Side-chain swaps in a minibinder against an ABM domain-containing protein

The target was an ABM domain-containing protein from Alphaproteobacteria, or possibly one domain of it: MKAAIYRWKVAPGDEEYFARRWHEITEDIMRDHGGGGSRLHRAENGDFVAYARWSSREARDRAFADYSKDPNRAIPQREGKAELIEEVWLDIADDLLIPEANLPARFRKN

The starting design was a 63-residue minibinder: MTKSQLRDLRLAKRILPAQKSDEEYSRKYDAAMAAFKRRHPDVTDAQFGALLFIVMLFDWPPN

Predicted complex (target, then binder):
């Protein structure tokens, strides 16, 4: 199993648009093109960072390519103002994460 | 992704945004891929599509 880390720098004022587009695209990919799920994060310096699980890099490439070729993909309202500044591929060497459903209640604080 | 690849992917994106018909989109996609692969011959069809996805949807400088 593999993971991919993506980091974007996003222009000031474009953060909400970026997050909405990321959500829409990620839902479409998970629904129609596979993938092991993804989480979007805000780094302390304001960058967006996504973690995604994939069975392989080739499976990710096919899923993204299938989306790119689809004439019916979600069409952006406008062009985003983001720059991808890092892509890292990882082999998952060990996994001690606890599924969210099994986390103690203190992790779901209001 | 190299700077050369990024530049050429942005050029490919400029061909694509016209959504006139499924056939026209598919034809333009194939043309953009062919042009990109001439300059980057070690890139597969799936790799092109994945790189284009990344640039097309997020990494777009202001005009």
């Amino acid at each position: 199993m593999k993971a991919a880390i993506y980091r974007w720098k996003v222009a000031p004022g474009d953060e909400e648009y970026f997050a909405r587009r990321w959500h829409e695209i990620t839902e479409d990919i998970m629904r129609d093109h596979g993938g092991g799920g993804s989480r979007l994060h805000r780094a302390e310096n304001g960058d967006f960072v996504a973690y995604a699980r994939w069975s392989s890099r080739e499976a990710r490439d096919r899923a993204f390519a299938d989306y790119s070729k689809d004439p019916n993909r979600a069409i952006p309202q406008r062009e985003g103002k983001a720059e991808l500044i890092e892509e890292v591929w990882l082999d998952i060497a060990d996994d001690l994460l606890i599924p969210e459903a099994n986390l103690p209640a203190r992790f779901r604080k209001n | 992704m190299t700077k050369s690849q990024l530049r050429d992917l942005r050029l490919a994106k400029r061909i694509l945004p016209a959504q006139k018909s499924d056939e026209e989109y598919s034809r333009k996609y194939d043309a953009a891929m062919a042009a990109f692969k001439r300059r980057h011959p070690d890139v597969t069809d799936a790799q092109f599509g994945a790189l284009l996805f990344i640039v097309m949807l997020f990494d777009w400088p202001p005009n």

The site combined a hydrophobic patch with a more polar rim. The binder's third helix laid F53, I54 and L57 across target I25, F64, Y67 and L84, and binder F58, in the following loop, reached target W8 and F18. From the second helix, binder D22, Y25 and Y29 met the target stretch around S68, K69 and P71. All structures and binding effects described here were computed, and none was measured.

The first variant swapped L to Q at position 52, where the third-helix leucine only grazed target S68. The result was a predicted loss, and the start remained the running best. The variant could not be placed on the target with confidence. So faint a contact hardly explained this, though the leucine may have supported the binder's own fold.

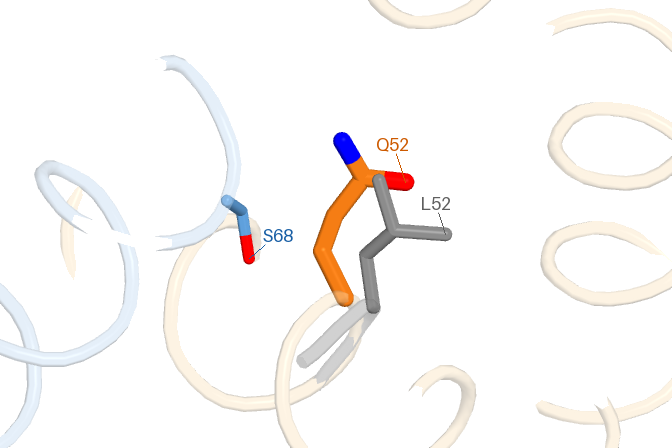
L to Q at position 52 is overlaid on the earlier pose near target S68, with the old side chain gray, the new one orange and the target blue. Dashes in these pictures mark polar contacts in a single prediction; only those that persist from model to model count as bonds in the text.

Next came P to R at position 17, in the first helix, where proline had no lasting contact with the target. Predicted affinity rose sharply, and this became the running best. The arginine lay against target E79 and formed a salt bridge with it. Elsewhere, binder Y25 traded packing on target R73 for I75, binder M56 and L57 reached target A74, and binder F53 and M56 lost contacts with target S68. Charge pairing was the likely benefit, although removing proline may also have steadied the helix.

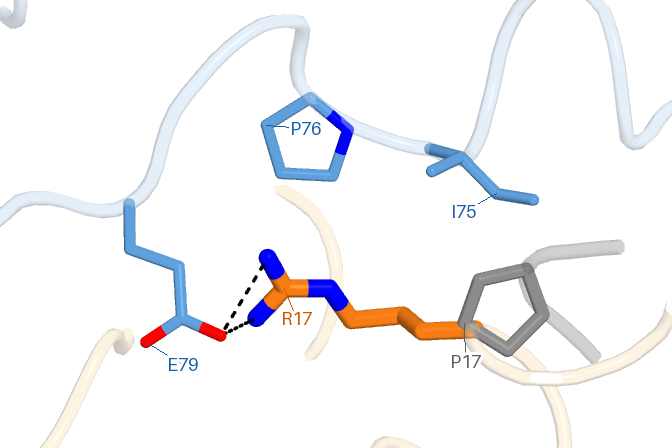
P to R at position 17 is shown with target I75, P76 and E79.

A third-helix variant combined F to I at position 53 with I to T at position 54. The phenylalanine had touched target I25, F64 and Y67, and the isoleucine target F64 and L84. The modelled interface deteriorated. The binder shifted, putting its I53 against target R60, F64 and L84, while its T54 hydrogen-bonded to target Q77. The smaller side chains probably covered the hydrophobic patch less well, but their effects could not be separated.

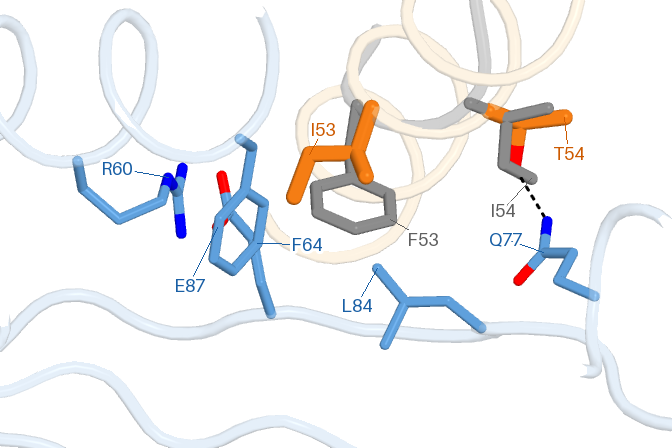
F to I at position 53 and I to T at position 54 appear near target R60, F64, Q77 and L84, with the old binder overlaid on the variant's pose.

Another variant carried G to A at position 49, I to Q at position 54 and D to F at position 59. The glycine backbone had hydrogen-bonded to target S68, the isoleucine had rested on target F64 and L84, and the loop aspartate had brushed target A82, E83 and L84. Predicted affinity fell. In an altered arrangement, binder A49 met target E87, binder Q54 skimmed target Q77, E83 and L84, and binder F59 had no steady partner. One possible cause was that even a methyl group crowded the helix's close approach to target S68.

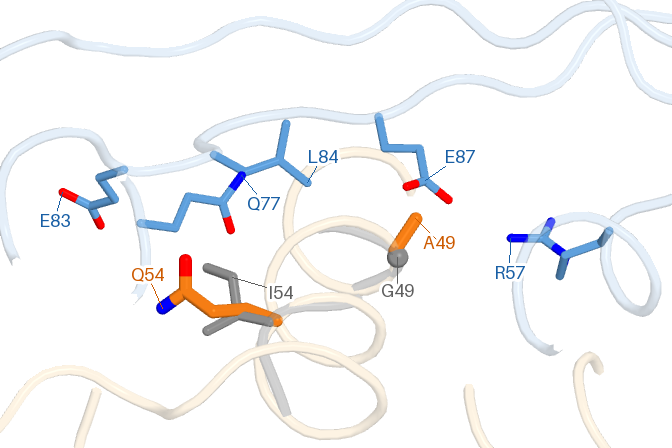
G to A at position 49 and I to Q at position 54 appear near target Q77, L84 and E87, with the old binder superimposed.

L to F at position 16 was paired with F to W at position 53. The leucine had lightly touched target I75, while the phenylalanine had sat among target I25, F64 and Y67. The pair brought a large predicted loss, with no reliable placement of the binder. Tryptophan may have been too bulky for that space, though the other swap could have contributed.

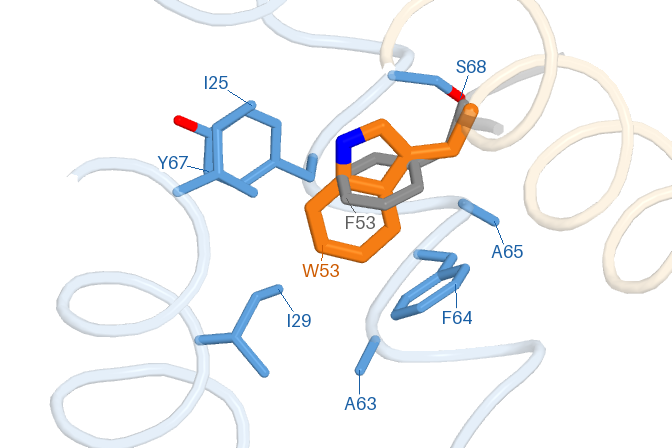
F to W at position 53 is overlaid on the earlier pose among target I25, F64 and Y67.

The next swaps were Y to N at position 29, L to F at position 52 and F to I at position 53. The tyrosine had leaned on target S68 and K69, the leucine on target S68, and the phenylalanine on the hydrophobic patch. The modelled interface deteriorated greatly. The binder settled differently, with its N29 on target R57, its F52 on target D61 and its I53 among target Y6, R60, F64, L84 and E87. Isoleucine had again left target I25 and Y67, suggesting that it could not stand in for the flat ring.

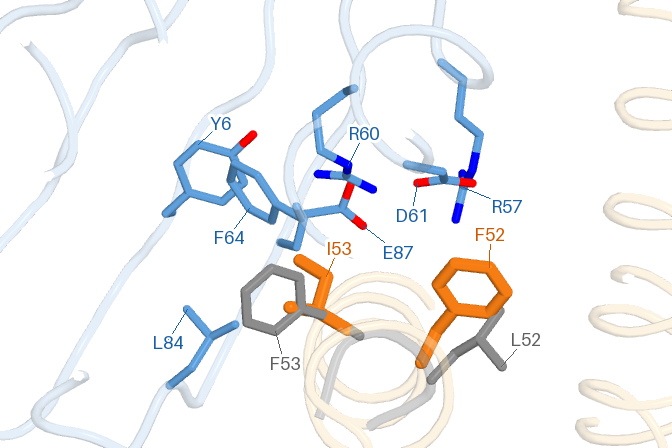
L to F at position 52 and F to I at position 53 appear near target R60, D61, F64 and L84, with the old binder superimposed.

A to S at position 46 and A to L at position 50 came with F to I at position 58. Both alanines had touched target D61, the latter also F64, and the phenylalanine had nestled among target W8, F18, W22 and I25. Predicted affinity fell steeply. In the repositioned binder, S46 had no stable contact, L50 lay on target L84, I85 and E86, and I58 met target Q77 and R78. Added bulk under the helix and lost aromatic packing were both plausible causes.

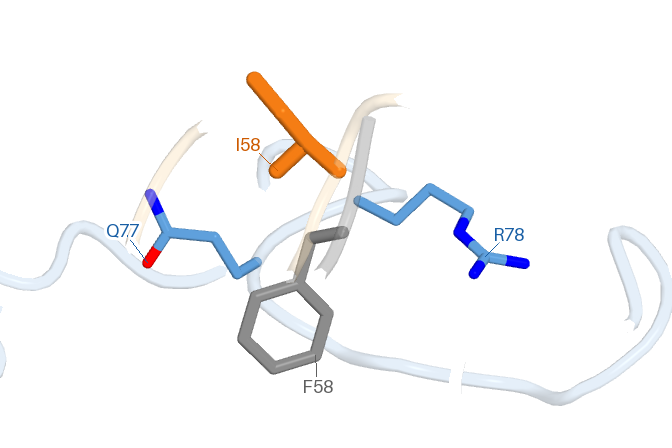
F to I at position 58 appears with target Q77 and R78, with the old binder laid onto the variant's pose.

F to Y at position 53 was tried alone, adding a hydroxyl to the ring that contacted target I25, F64 and Y67. This was expected to reduce affinity greatly. The binder moved, and the tyrosine lay against target R60, F64 and L84. The original space probably offered neither room nor a hydrogen-bond partner for the hydroxyl. Together with the isoleucine and tryptophan variants, this suggested a close fit to phenylalanine itself.

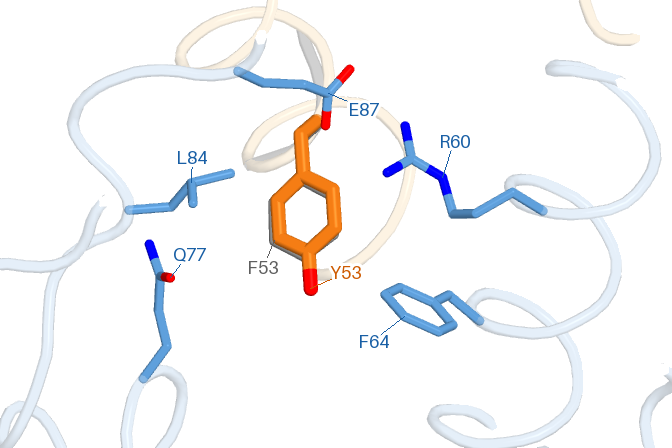
F to Y at position 53 appears near target R60, F64 and L84, with the old binder superimposed.

Y to E at position 25 was combined with D to L at position 59. The tyrosine had hydrogen-bonded to the backbone of target S68 and rested on target K69, P71 and I75, whereas the aspartate only skirted target A82 to L84. A large predicted loss followed, and no dependable complex emerged. Losing the tyrosine seemed the likelier cause, since glutamate could replace neither its ring nor its hydrogen-bond donor.

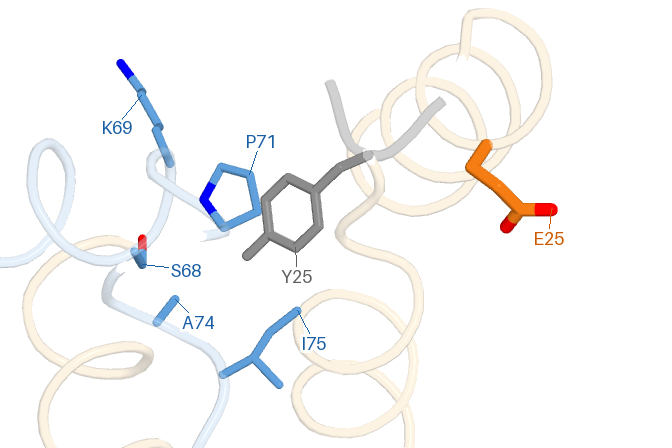
Y to E at position 25 is overlaid on the earlier pose beside target S68, K69, P71 and I75.

M to F at position 1 accompanied F to K at position 58. The methionine had no regular target contact, while the phenylalanine had occupied the aromatic cluster of target W8, F18 and W22, beside I25. The modelled interface deteriorated severely. The binder changed position, and neither new residue held on to the target. A charged lysine was presumably ill suited to such nonpolar surroundings.

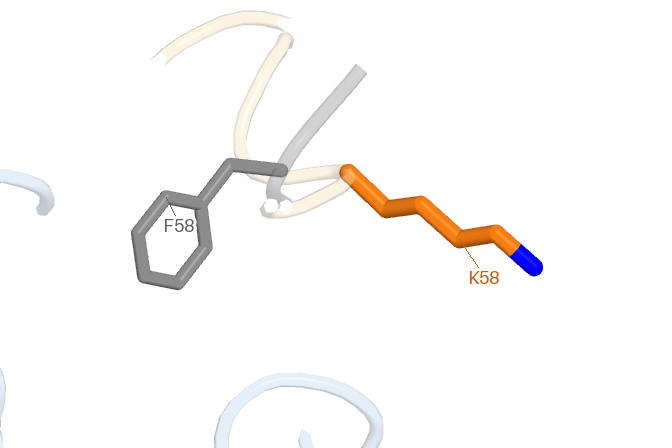
F to K at position 58 is shown with the old binder superimposed and no target residue near enough to draw.

The following variant made V to A at position 43, L to A at position 51 and I to E at position 54. Only the isoleucine had engaged the target, at F64 and L84. Predicted affinity dropped a long way. With the binder in a different orientation, its E54 touched target L84 and hydrogen-bonded to that residue's backbone. A negative charge near target E87 may have been unfavorable, or the alanines may have loosened the binder's internal packing.

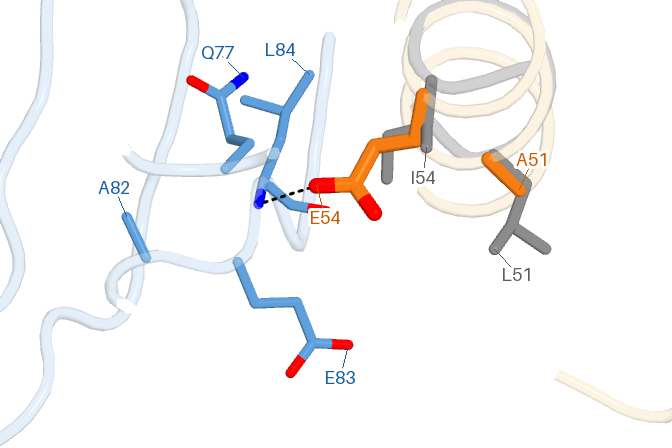
L to A at position 51 and I to E at position 54 appear near target Q77, A82, E83 and L84, with the old binder superimposed.

L to K at position 11 and D to K at position 22 were joined by I to Q at position 54. The leucine had no steady target partner, the aspartate had touched target P71, and the isoleucine target F64 and L84. The combination gave a predicted gain, and all three swaps entered the running best. Binder K11 made no lasting contact, binder K22 still touched target P71, and binder Q54 kept target L84. These contacts did not explain the gain. Still, glutamine was evidently tolerated here, which cast suspicion on its earlier companions at positions 49 and 59.

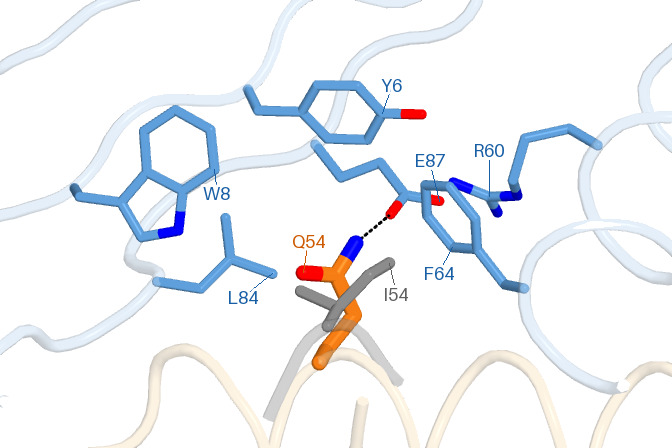
I to Q at position 54 is shown with target Y6, F64, L84 and E87.

On that background came R to K at position 17, Q to F at position 47 and L to A at position 57. The arginine had lain against target E79, the glutamine had grazed target D61, and the leucine had covered target I25, Y67 and A74. The predicted loss was large, and the binder's placement became uncertain. Alanine probably left part of the hydrophobic patch uncovered, although no swap was tested alone.

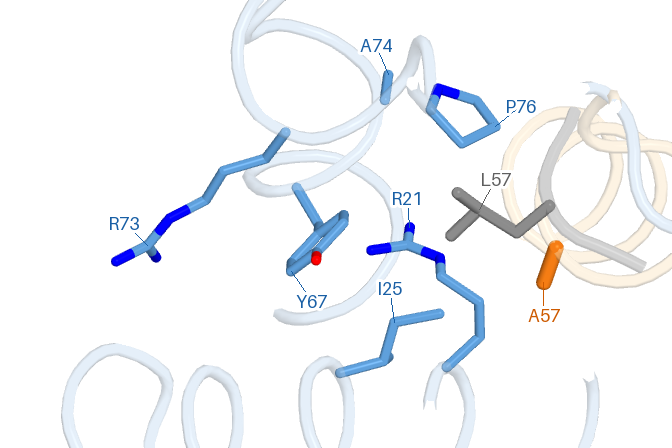
L to A at position 57 is overlaid on the earlier pose near target I25, Y67 and A74.

G to N at position 49 was tried with F to Y at position 58. The glycine had made its backbone hydrogen bond to target S68, and the phenylalanine had contacted target W8, F18 and I25. Together the swaps were expected to reduce affinity substantially. No trustworthy arrangement was found. Either a side chain at the tight helix contact or a hydroxyl in the aromatic cluster could have been responsible.

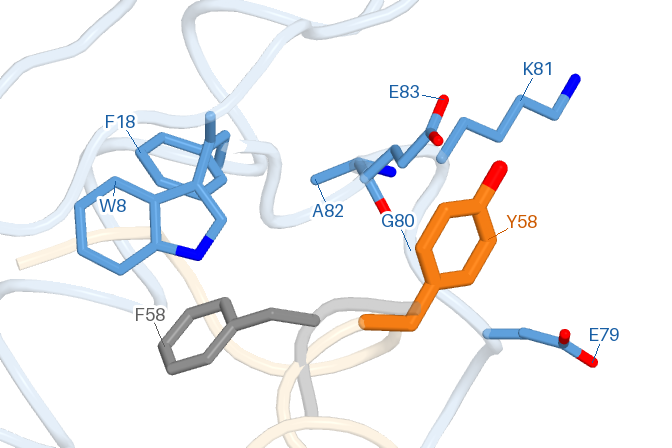
F to Y at position 58 is overlaid on the earlier pose near target W8, F18 and A82.

G to I at position 49 and F to V at position 53 replaced the glycine bonded to target S68 and the ring lying on target I25, F64 and Y67. Predicted affinity fell heavily, again without a convincing bound structure. The pair likely added bulk where there was little room and removed it where packing depended on it.

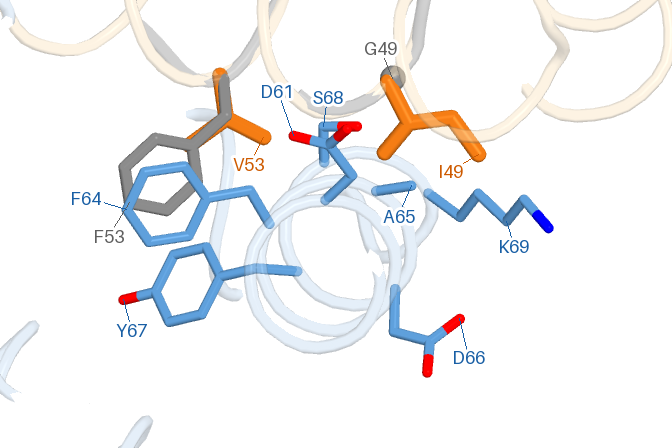
G to I at position 49 and F to V at position 53 are overlaid on the earlier pose near target F64, A65, Y67 and S68.

A to D at position 46 was coupled with P to E at position 61. The alanine had sat against target D61 and R62, and the loop proline had no persistent contact. The modelled interface improved, making this the running best. Binder D46 kept both neighbors and added a salt bridge to target R62, while binder E61 remained unengaged. Backbone hydrogen bonds formed from binder F53 to target S68 and from binder F58 to target L84, though binder L57 lost target A74. The new charge pair was a plausible reason, but replacing proline may also have let the loop adjust.

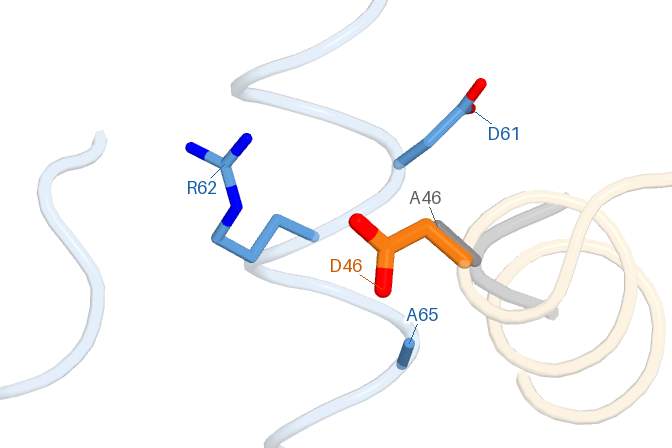
A to D at position 46 is shown with target D61, R62 and A65.

K to I at position 13, Q to M at position 54 and L to G at position 57 were made together. In the running best, the lysine formed a salt bridge with target E79, the glutamine touched target L84 and hydrogen-bonded to target E87, and the leucine rested on target I25 and Y67. The outcome was a large predicted loss. Binder M54 packed among target Y6, R60, F64, L84 and E87, but binder I13 and G57 made no steady contact. Binder R17 lost its salt bridge, and binder F58 gained target W22 while losing its bond to target L84. The added packing apparently could not offset the missing charge pairs and leucine.

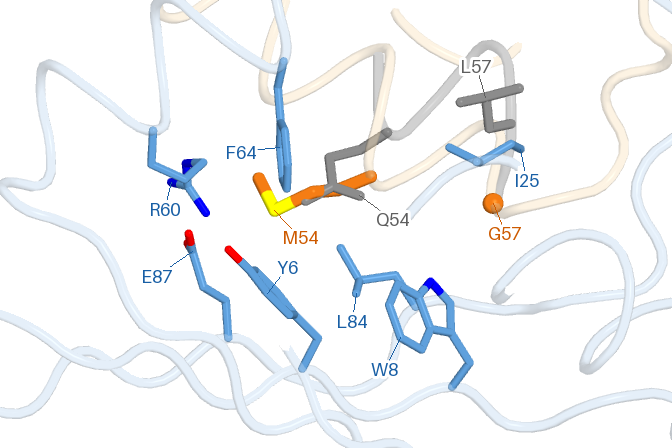
Q to M at position 54 and L to G at position 57 are shown with target Y6, I25, F64, L84 and E87.

The best design overall carried L to K at position 11, P to R at position 17, D to K at position 22, A to D at position 46, I to Q at position 54 and P to E at position 61. Its interface was modelled with confidence and represented a large predicted gain over the start.

Its sequence was: MTKSQLRDLRKAKRILRAQKSKEEYSRKYDAAMAAFKRRHPDVTDDQFGALLFQVMLFDWEPN

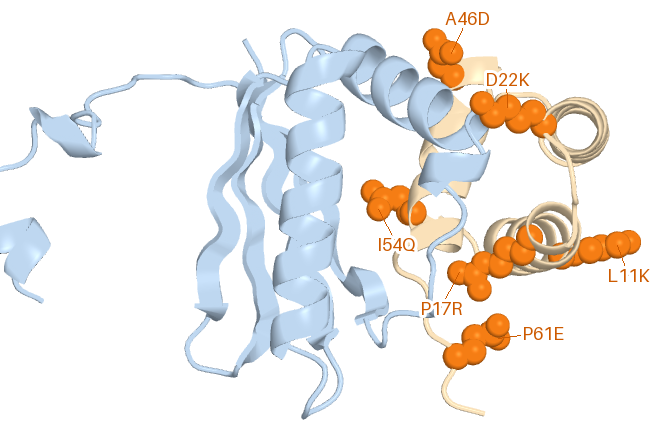
The whole final complex shows the target in pale blue, the binder in pale orange and side chains that differ from the start as orange spheres.

The predictions favored a closely fitted hydrophobic center, with binder F53 on target I25, F64 and Y67, binder L57 beside it, and binder F58 against target W8 and F18. Every variant that replaced one of these fared worse, although only position 53 was tested alone. They also favored keeping glycine at binder position 49 and tyrosine at position 25, both hydrogen-bonded to target S68, and leucine over glutamine at position 52. In the best design, the backbones of binder F58 and W60 paired with the target strand at L84 and A82.

Around that center, the predictions favored complementary polar groups: binder K13 and R17 facing target E79, binder D46 facing target R62, and binder Q54 reaching target E87. Of these, only the arginine was isolated as a benefit. The changes to avoid, on this computed evidence, were resizing either phenylalanine or making it more polar, shortening binder L57, adding a side chain at position 49, and exchanging the ring at position 25 for an acid.